# Nanobody substitutions against ribosomal protein eL18

The target is large ribosomal subunit protein eL18 from Thermoproteus sp. CP80.

Target sequence: MHLSKLWREKSTDGQAQRRGKPRPITFKYGQRRGGVPPNPTGPTNVRLRMLARFLRKAAKSNEAPIWAYVADLISAPRRRRVAVGVGKLNKLVNDGDVVVVPGKLLGGGRLQKKVTVAALAASRTAAEAVLESGGRLVPISALVRENPKGTNVKIVI

Starting nanobody, numbered sequentially rather than by an antibody scheme: QVQLQESGGGLVQAGGSLRLSCAASGRTDILETMGWFRQAPGKEREFVTAIFLELDLINYADSVKGRFTISRDNAKNTAYLQMNSLKPEDTAVYYCAGATVAAFKNPSYYDYWGQGTQVTVSS

Predicted starting complex, target first:
């Protein structure tokens, strides 16, 4: 998966994230649905809200609470958003593991395990580390489609 | 759907060079990775090289490092494999592969495969 699919599928065409519905300006998401919609706050915020909505629907339809939990984590305020280094990832996973990082995967440290990583973004050095270890990077939405129930998926924070 | 078509294979003397091409058509916008694999008779399919298109991150099998170079032309939706200093051991059918995820070595992550092109290196 292209890193643009971790971020750009949310902005181009992944369609799970493109509902076409306007988003009202609210004190909370989801209030007021009529009238002229307010401007959303930047493209990244819109992409995260659409992914969270996709995840919550997937959690319900697949009876998979893990996706609702991931949706909560990616919806966190910017100061509390997840960032995980590959060194920490290496300590927590085994070969063949499937992990979700509900935030950005950072370089620094070594990754010596073959893992599938789903993340919101990855630095260049983090992407290189995962791929050179024989693993793969996928968008979170793609992981949900491959494994709708989330069986044996680890969340790394 | 993505279709991949290899070309450029042939017979070459040891020490020689060949350039393979892989033209992608169809929904090429979904491709994240393009790679080359090869299969000699009686052997399993072997990773040669791959490029993760977003960042131009490249990986080579140890057996080809320094001799083979992967590149691409985005305008033509084409990946290339420049093979220099060819050895008889490089004789194989070479396959172009495409993935909708970022991946290098594992062929099971590749969803699209070309038909293959024969490379024969004579001693």
């Amino acid at each position: 998966m292209h890193l643009s699919k971790l971020w750009r599928e949310k902005s181009t065409d992944g369609q799970a994230q493109r509902r076409g519905k306007p988003r009202p300006i609210t004190f909370k998401y989801g209030q007021r649905r009529g009238g002229v919609p307010p401007n959303p706050t930047g493209p990244t915020n819109v992409r995260l809200r659409m992914l969270a909505r996709f995840l919550r629907k997937a959690a319900k339809s697949n009876e998979a609470p893990i996706w609702a939990y991931v949706a909560d984590l990616i919806s966190a305020p910017r100061r509390r958003r997840v960032a995980v280094g590959v060194g920490k990832l290496n300590k927590l996973v085994n070969d063949g593991d499937v992990v979700v990082v509900p935030g950005k995967l950072l370089g620094g440290g070594r990754l010596q395990k073959k893992v599938t990583v789903a993340a919101l973004a990855a630095s260049r050095t983090a992407a290189e580390a995962v791929l050179e270890s024989g693993g793969r990077l996928v968008p979170i939405s793609a992981l949900v489609r491959e494994n709708p129930k989330g069986t044996n998926v680890k969340i790394v924070i | 759907q993505v279709q991949l078509q290899e070309s450029g294979g042939g017979l070459v003397q040891a020490g020689g060079s060949l350039r393979l091409s892989c033209a992608a058509s169809g929904r090429t916008d979904i491709l994240e990775t393009m790679g080359w694999f090869r299969q000699a008779p009686g052997k399993e399919r072997e990773f040669v090289t791959a490029i993760f298109l977003e960042l131009d991150l490249i990986n080579y099998a140890d057996s080809v490092k320094g001799r083979f170079t992967i590149s691409r032309d985005n305008a033509k939706n084409t990946a290339y494999l420049q093979m220099n200093s060819l050895k008889p051991e490089d004789t194989a059918v070479y396959y172009c592969a495409g993935a909708t995820v970022a991946a290098f070595k594992n062929p099971s992550y590749y969803d699209y495969w070309g038909q293959g092109t024969q490379v024969t290196v004579s001693s």

All structures and outcomes here are computed predictions, and none has been confirmed by experiment.

## CDR2 and the target helix

Problem: Does L55F, in CDR2, make the starting nanobody a better binder?

Solution: Yes, it is predicted to. Binder Leu55 rests against target Arg124 and forms a backbone hydrogen bond to it. In a shifted pose, Phe55 lacks that bond but lies across target Ser123, Arg124 and Ala127, where a loop runs into a helix. The broad ring probably covers this surface more fully than leucine can. L55F is carried forward.

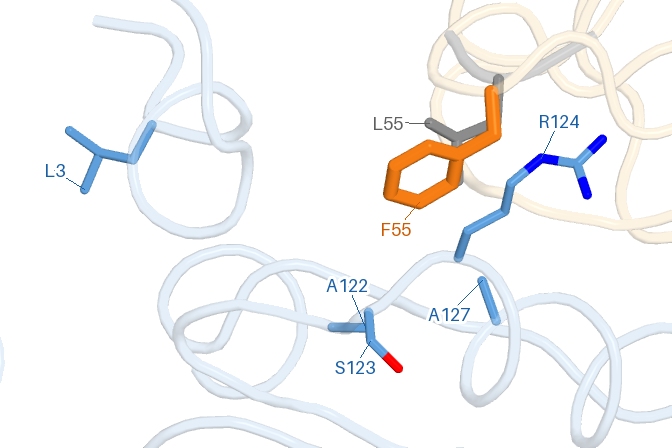
L55F beside target Ser123, Arg124 and Ala127, with the old side chain gray, the new one orange and target residues blue. Each close-up shows one of several predicted models, with close polar atoms joined by dashes; only those that persist from model to model count as bonds in the text.

Problem: Does F55Y/L57I/Y109I leave binding better or worse than in the best design so far?

Solution: Worse, by prediction. Beforehand, binder Phe55 covers the start of the helix, Leu57 lies along target Arg124, Ala127 and Glu128, and Tyr109 in CDR3 meets target Arg136. The substitutions add a hydroxyl, move a branch point and remove a ring, respectively. The candidate cannot be placed reliably on the target, so the harmful change is unidentified. None is kept.

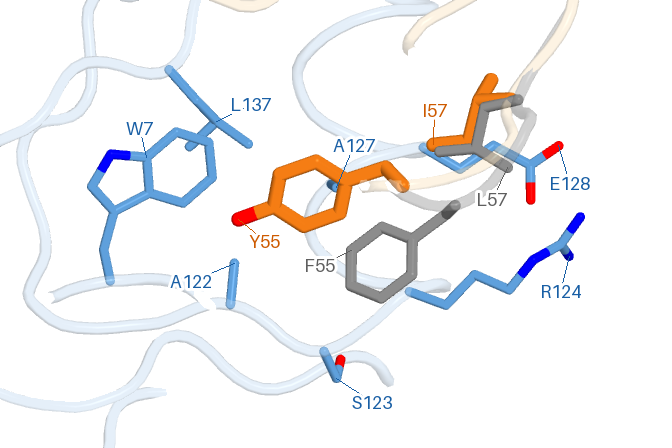
F55Y and L57I laid onto the earlier pose, near target Ser123, Arg124, Ala127 and Glu128.

## CDR3, CDR2 and the target strand

Problem: Will I30S/A102G let the binder engage the target more strongly?

Solution: Yes, far more strongly in the prediction. Binder position 30, in CDR1, makes no lasting contact as either residue. In CDR3, Ala102 touches target Leu131 and Leu137 and shares a backbone-to-backbone hydrogen bond with the latter. Gly102 keeps only the bond, and the pose shifts. Losing the methyl group may let the loop settle more comfortably against the strand, though neither substitution is tested alone. Both are carried forward.

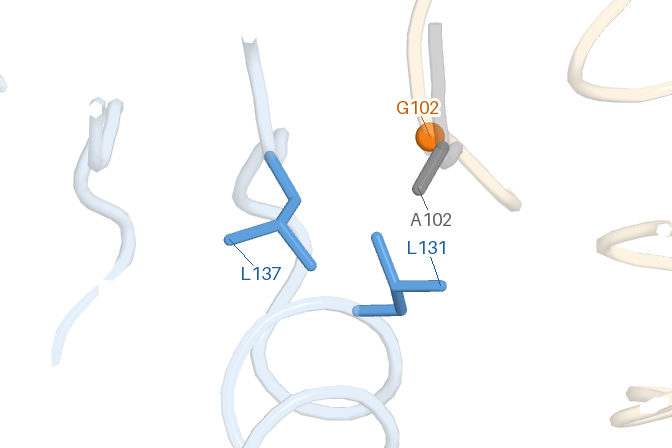
A102G beside target Leu131 and Leu137.

Problem: How does binding shift, if at all, with F52Y/K105R/Y109W?

Solution: Predicted binding shifts sharply downward. In the best design so far, binder Phe52 sits against the hydrophobic target residues Leu131 and Leu137, binder Tyr109 lies on target Gly135 and Arg136, and binder Lys105 has no consistent partner. Both contacting rings become larger, but no dependable pose emerges to show the consequences. The candidate is dropped.

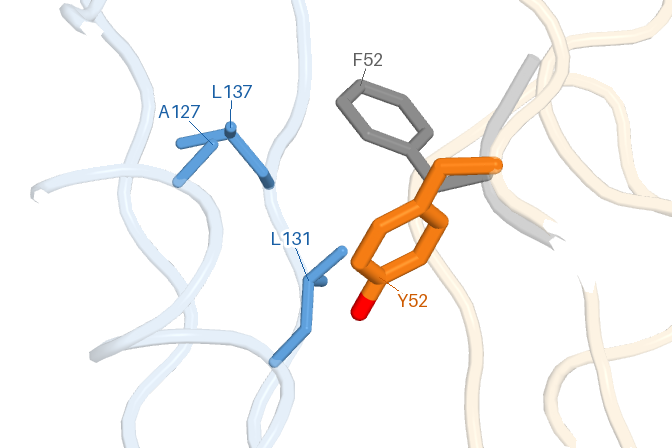
F52Y laid onto the earlier pose, near target Ala127, Leu131 and Leu137.

Problem: Is L31I/F52H/G102S a stronger or weaker binder than the best design so far?

Solution: Much weaker, as modelled. Binder position 31 has no steady contact either way. Unlike Phe52, His52 misses target Leu137, touching target Ile25 and Leu131 in a shifted pose that also brings binder Asp56 against target Lys10. Binder Ser102 keeps the backbone bond and touches both target leucines, as alanine does. A more polar ring at 52 or a restored side chain at 102 could suit this hydrophobic patch poorly. Nothing is kept.

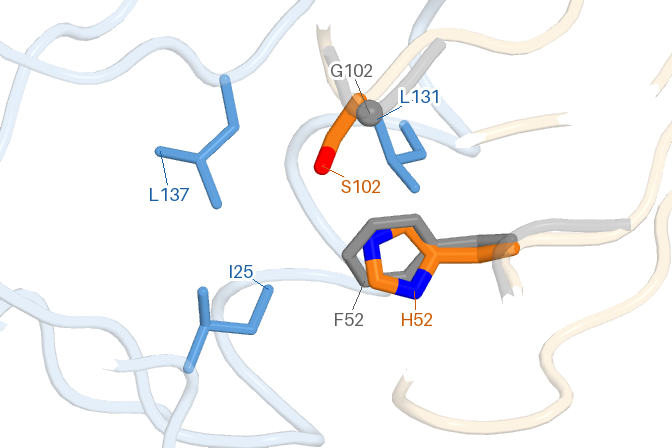
G102S and F52H near target Ile25, Leu131 and Leu137, with the old binder laid onto the new pose.

Problem: With F52Y/Y109W, would the binder hold the target more firmly?

Solution: No, it is expected to hold far less firmly. The rings that meet target Leu131 and Leu137, and Gly135 and Arg136, change again, and the new contacts cannot be assigned. The loss evidently does not require K105R, but the two remaining substitutions are not separated. The pair is set aside.

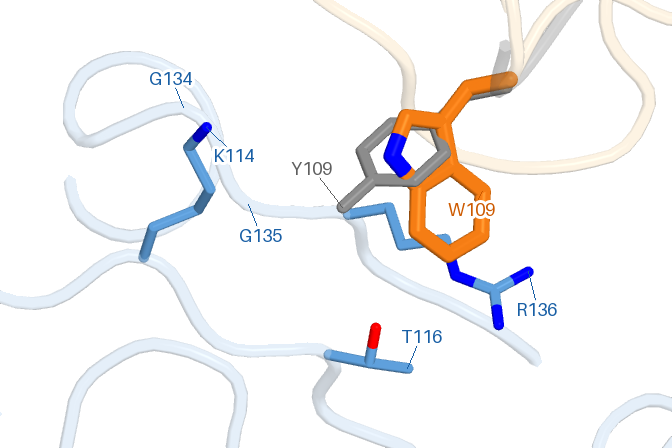
Y109W laid onto the earlier pose, near target Gly134, Gly135 and Arg136.

Problem: Does D56G/Y109W make this nanobody a better binder?

Solution: No, a far worse one by prediction. Binder Asp56 only grazes target Arg124, so glycine removes little direct contact, although it could loosen CDR2. Tryptophan enlarges the ring facing target Gly135 and Arg136. Without a trustworthy pose, either substitution could be responsible, and the best design so far stands.

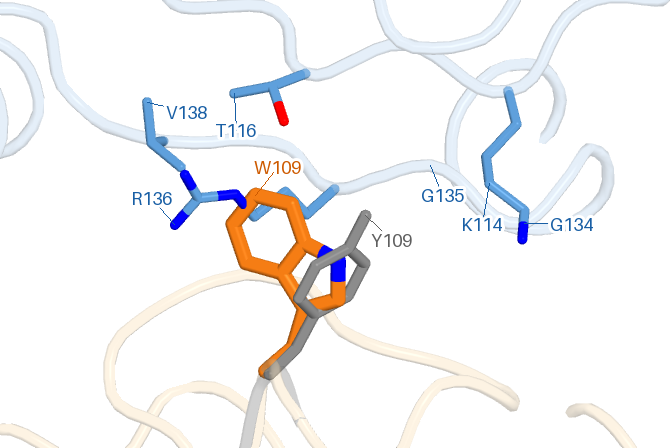
Y109W laid onto the earlier pose, near target Gly135, Arg136 and Val138.

Problem: Does L53S leave binding better or worse than in the best design so far?

Solution: Neither; computed binding looks about equal. The pose moves, but neither leucine nor serine at this CDR2 position holds a steady contact with the target. That may be why a small polar side chain can replace a hydrophobic one with little effect. The binder keeps Leu53.

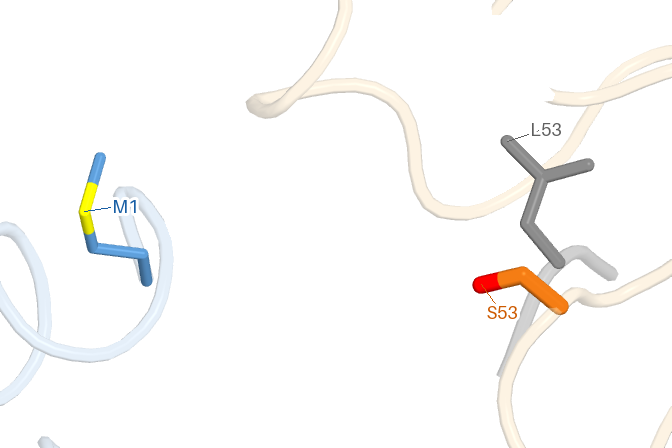
L53S with target Met1.

Problem: Will Y109G let the binder engage the target more strongly?

Solution: No, far less strongly, according to the prediction. Binder Tyr109 lies against target Gly135 and Arg136, whereas Gly109 has no lasting partner. The pose shifts, bringing binder Phe55 to target Val138 and binder Asn59 to target Arg124, without making up the loss. This single substitution shows that position 109 matters, probably because a ring offers a broad face to the long arginine side chain. Tyr109 stays.

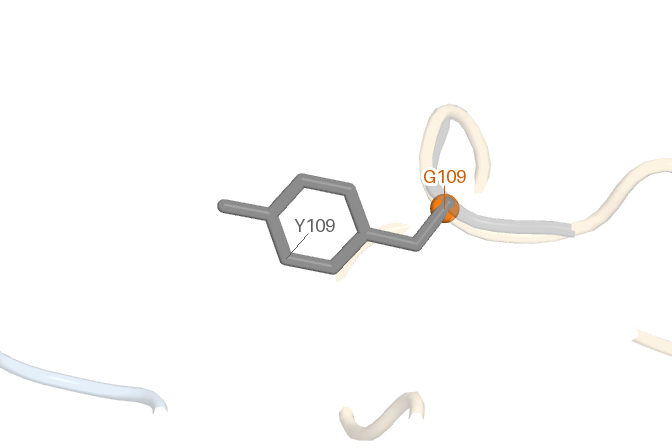
Y109G, with the old binder laid onto the new pose and no target residue near enough to draw.

Problem: How does binding shift, if at all, with L53W/F104Y/Y109F?

Solution: It is predicted to shift far downward. Binder position 53, which has no regular contact, gains bulk. Binder Phe104, against target Leu131 and Glu132, gains a hydroxyl, while binder Tyr109, against target Gly135 and Arg136, loses one. The resulting pose is too uncertain for contacts to explain the decline, and all three are discarded.

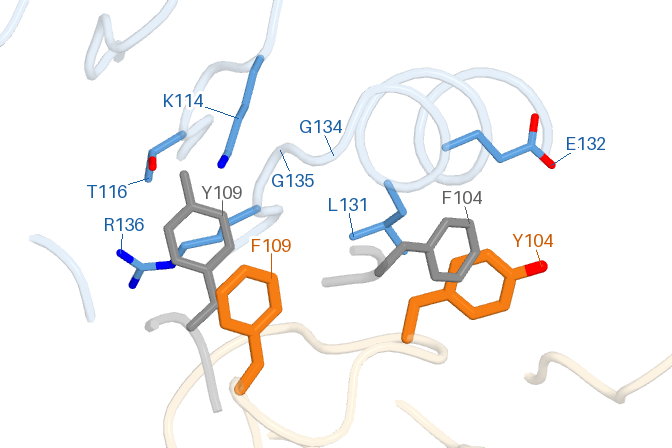
Y109F and F104Y near target Leu131, Glu132, Gly135 and Arg136.

## Around target Trp7, Leu131 and Glu132

Problem: Is E54R/Y109W a stronger or weaker binder than the best design so far?

Solution: Stronger, as modelled. Binder Glu54 only brushes target Met1 and Arg8, while Arg54 lies against target Trp7 in a shifted pose. Arginine's flat, charged end often pairs well with aromatic rings. Binder Trp109 keeps tyrosine's contacts with target Gly135 and Arg136. Because Y109W also appears in much poorer candidates, its accompanying substitutions seem decisive, though E54R is not tested alone. Both are carried forward.

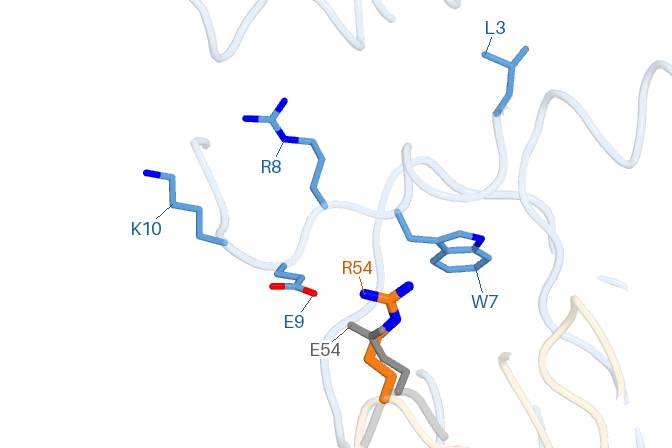
E54R near target Leu3, Trp7 and Arg8.

Problem: With N59D, would the binder hold the target more firmly?

Solution: No, the predicted hold is far less firm. Binder Asn59, in CDR2, now forms a hydrogen bond to target Glu132 on the helix, and Asp59 makes no steady contact. Aspartate is similar in size, but it lacks the amide that donates a hydrogen bond and brings a negative charge toward the glutamate. The lost bond and charge repulsion are the likely causes. Asn59 stays.

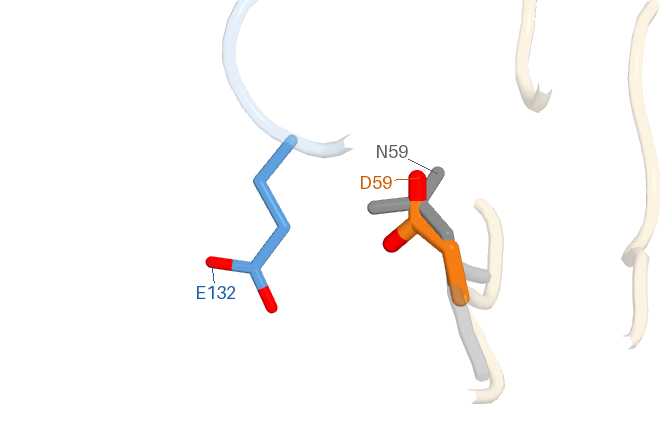
N59D beside target Glu132.

Problem: Does D29E/F104H make the nanobody a better binder?

Solution: No, it is computed to be much worse. Binder Asp29, in CDR1, has no stable contact, while binder Phe104 leans on target Leu131. The smaller, more polar histidine may be a poor partner for leucine, but the candidate has no reliable pose and D29E could contribute. Neither is kept.

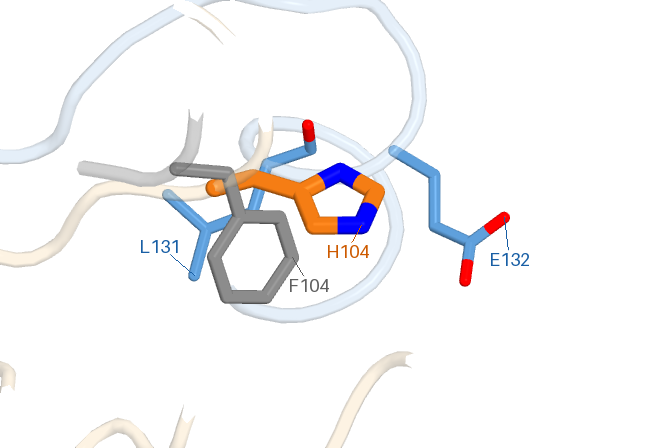
F104H beside target Leu131 and Glu132.

Problem: Does E32A/F52Y/I58T leave binding better or worse than in the best design so far?

Solution: Better, by prediction. E32A removes a glancing contact between CDR1 and target Ser4 and Trp7. Binder Phe52 touches target Ala127, Leu131 and Leu137, of which Tyr52 retains only Leu131. Binder position 58 skims target Glu132 before and after, and binder Arg54 loses its contact with target Trp7. These contacts do not explain the gain, and no one substitution can claim it. Still, F52Y, seen earlier in much poorer candidates, is tolerated in this setting. All three are carried forward.

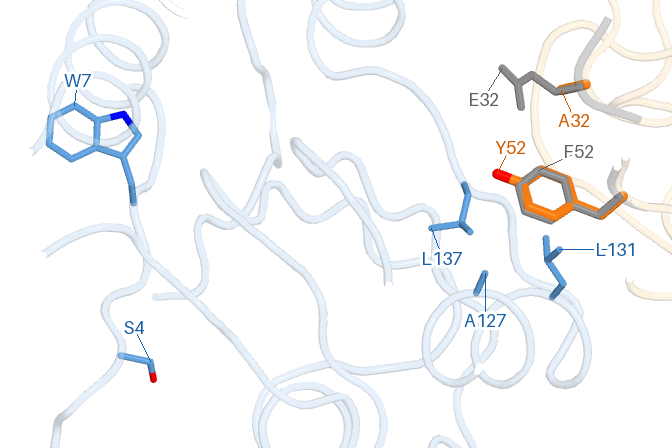
F52Y and E32A with target Ser4, Trp7, Ala127, Leu131 and Leu137.

## Across the helix and strand

Problem: Will F55L/D56G/G102A let the binder engage the target more strongly?

Solution: No, modelled engagement is far weaker. Binder Phe55 now has a backbone hydrogen bond to target Arg124 as well as its packing. Leu55 keeps the bond and the Arg124 contact but gives up target Ser123 and Ala127. Binder Gly56 grazes Arg124, where Asp56 has no steady contact. Binder Ala102 retains its backbone bond and adds contact with target Leu131 and Leu137. The decline fits a preference for Phe55 and Gly102, although D56G may share the blame. The candidate is dropped.

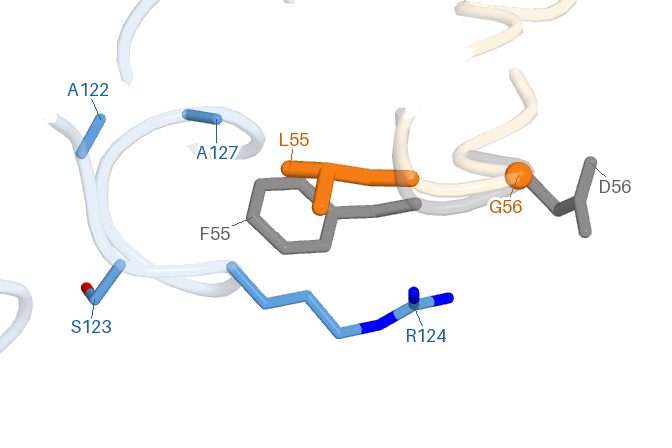
F55L and D56G near target Ser123, Arg124 and Ala127.

Problem: How does binding shift, if at all, with L57H/N59R/W109Y?

Solution: Predicted binding falls steeply. Binder His57 keeps leucine's contacts with target Arg124, Ala127 and Glu128 and adds a hydrogen bond to the Arg124 backbone. Binder Arg59 replaces asparagine's hydrogen bond to target Glu132 with a salt bridge. Either ring at binder position 109 meets target Arg136, and the pose shifts. The contacts alone do not account for the loss; perhaps stripping water from the new polar groups costs more than their bonds return. None is kept.

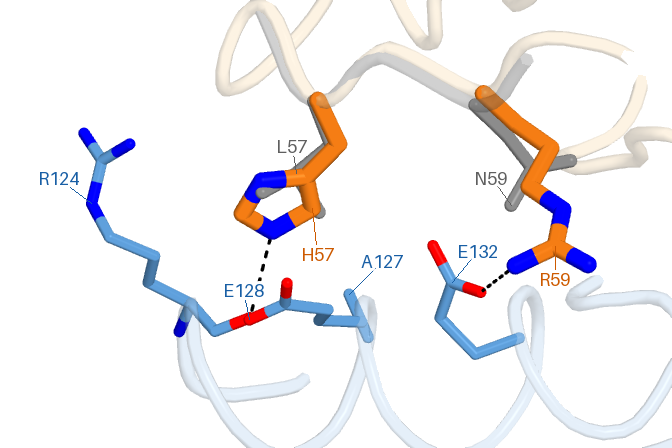
L57H and N59R with target Arg124, Ala127, Glu128 and Glu132.

Problem: Is V101F/G102L a stronger or weaker binder than the best design so far?

Solution: Far weaker, in the prediction. Binder Val101 rests on target Val138, next to the backbone bond between binder Gly102 and target Leu137. Larger side chains plausibly crowd this close approach, although there is no credible pose to confirm it. Both are discarded.

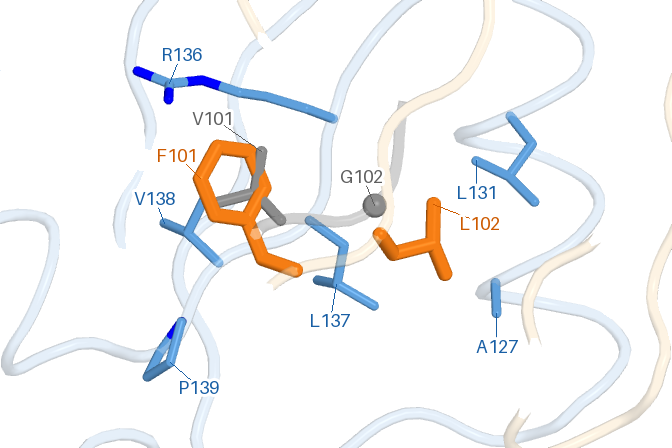
G102L and V101F near target Leu131, Leu137 and Val138.

## The whole interface

The best design overall comes from the E32A/F52Y/I58T candidate. It carries I30S/E32A/F52Y/E54R/L55F/I58T/A102G/Y109W and is predicted to bind far better than the starting nanobody, with a confidently modelled interface.

Final sequence: QVQLQESGGGLVQAGGSLRLSCAASGRTDSLATMGWFRQAPGKEREFVTAIYLRFDLTNYADSVKGRFTISRDNAKNTAYLQMNSLKPEDTAVYYCAGATVGAFKNPSWYDYWGQGTQVTVSS

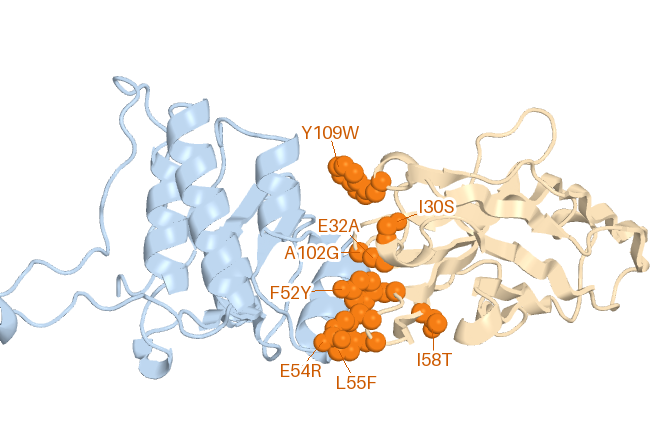
The final complex, with the target pale blue, the binder pale orange and side chains that differ from the start as orange spheres.

Along the target helix, the predictions favor mostly hydrophobic and aromatic cover: binder Phe55 over target Ser123, Arg124 and Ala127, binder Leu57 along target Arg124, Ala127 and Glu128, and binder Tyr52 and Phe104 against target Leu131. Opposite target Glu132, they favor a neutral hydrogen-bond donor, binder Asn59.

Along the strand, they favor a compact binder Val101 on target Val138, binder Gly102 bonded through its backbone to target Leu137, and a large ring at binder position 109 against target Arg136, either tyrosine or tryptophan depending on the other substitutions.

The clearest things to avoid in the binder are aspartate at 59 and glycine at 109, each predicted to be very costly alone. Evidence from combined substitutions also argues against histidine at 52, 57 or 104, glycine at 56 and a side chain at 102. Extra contacts do not by themselves signal stronger predicted binding, so each substitution needs judging within the design that carries it.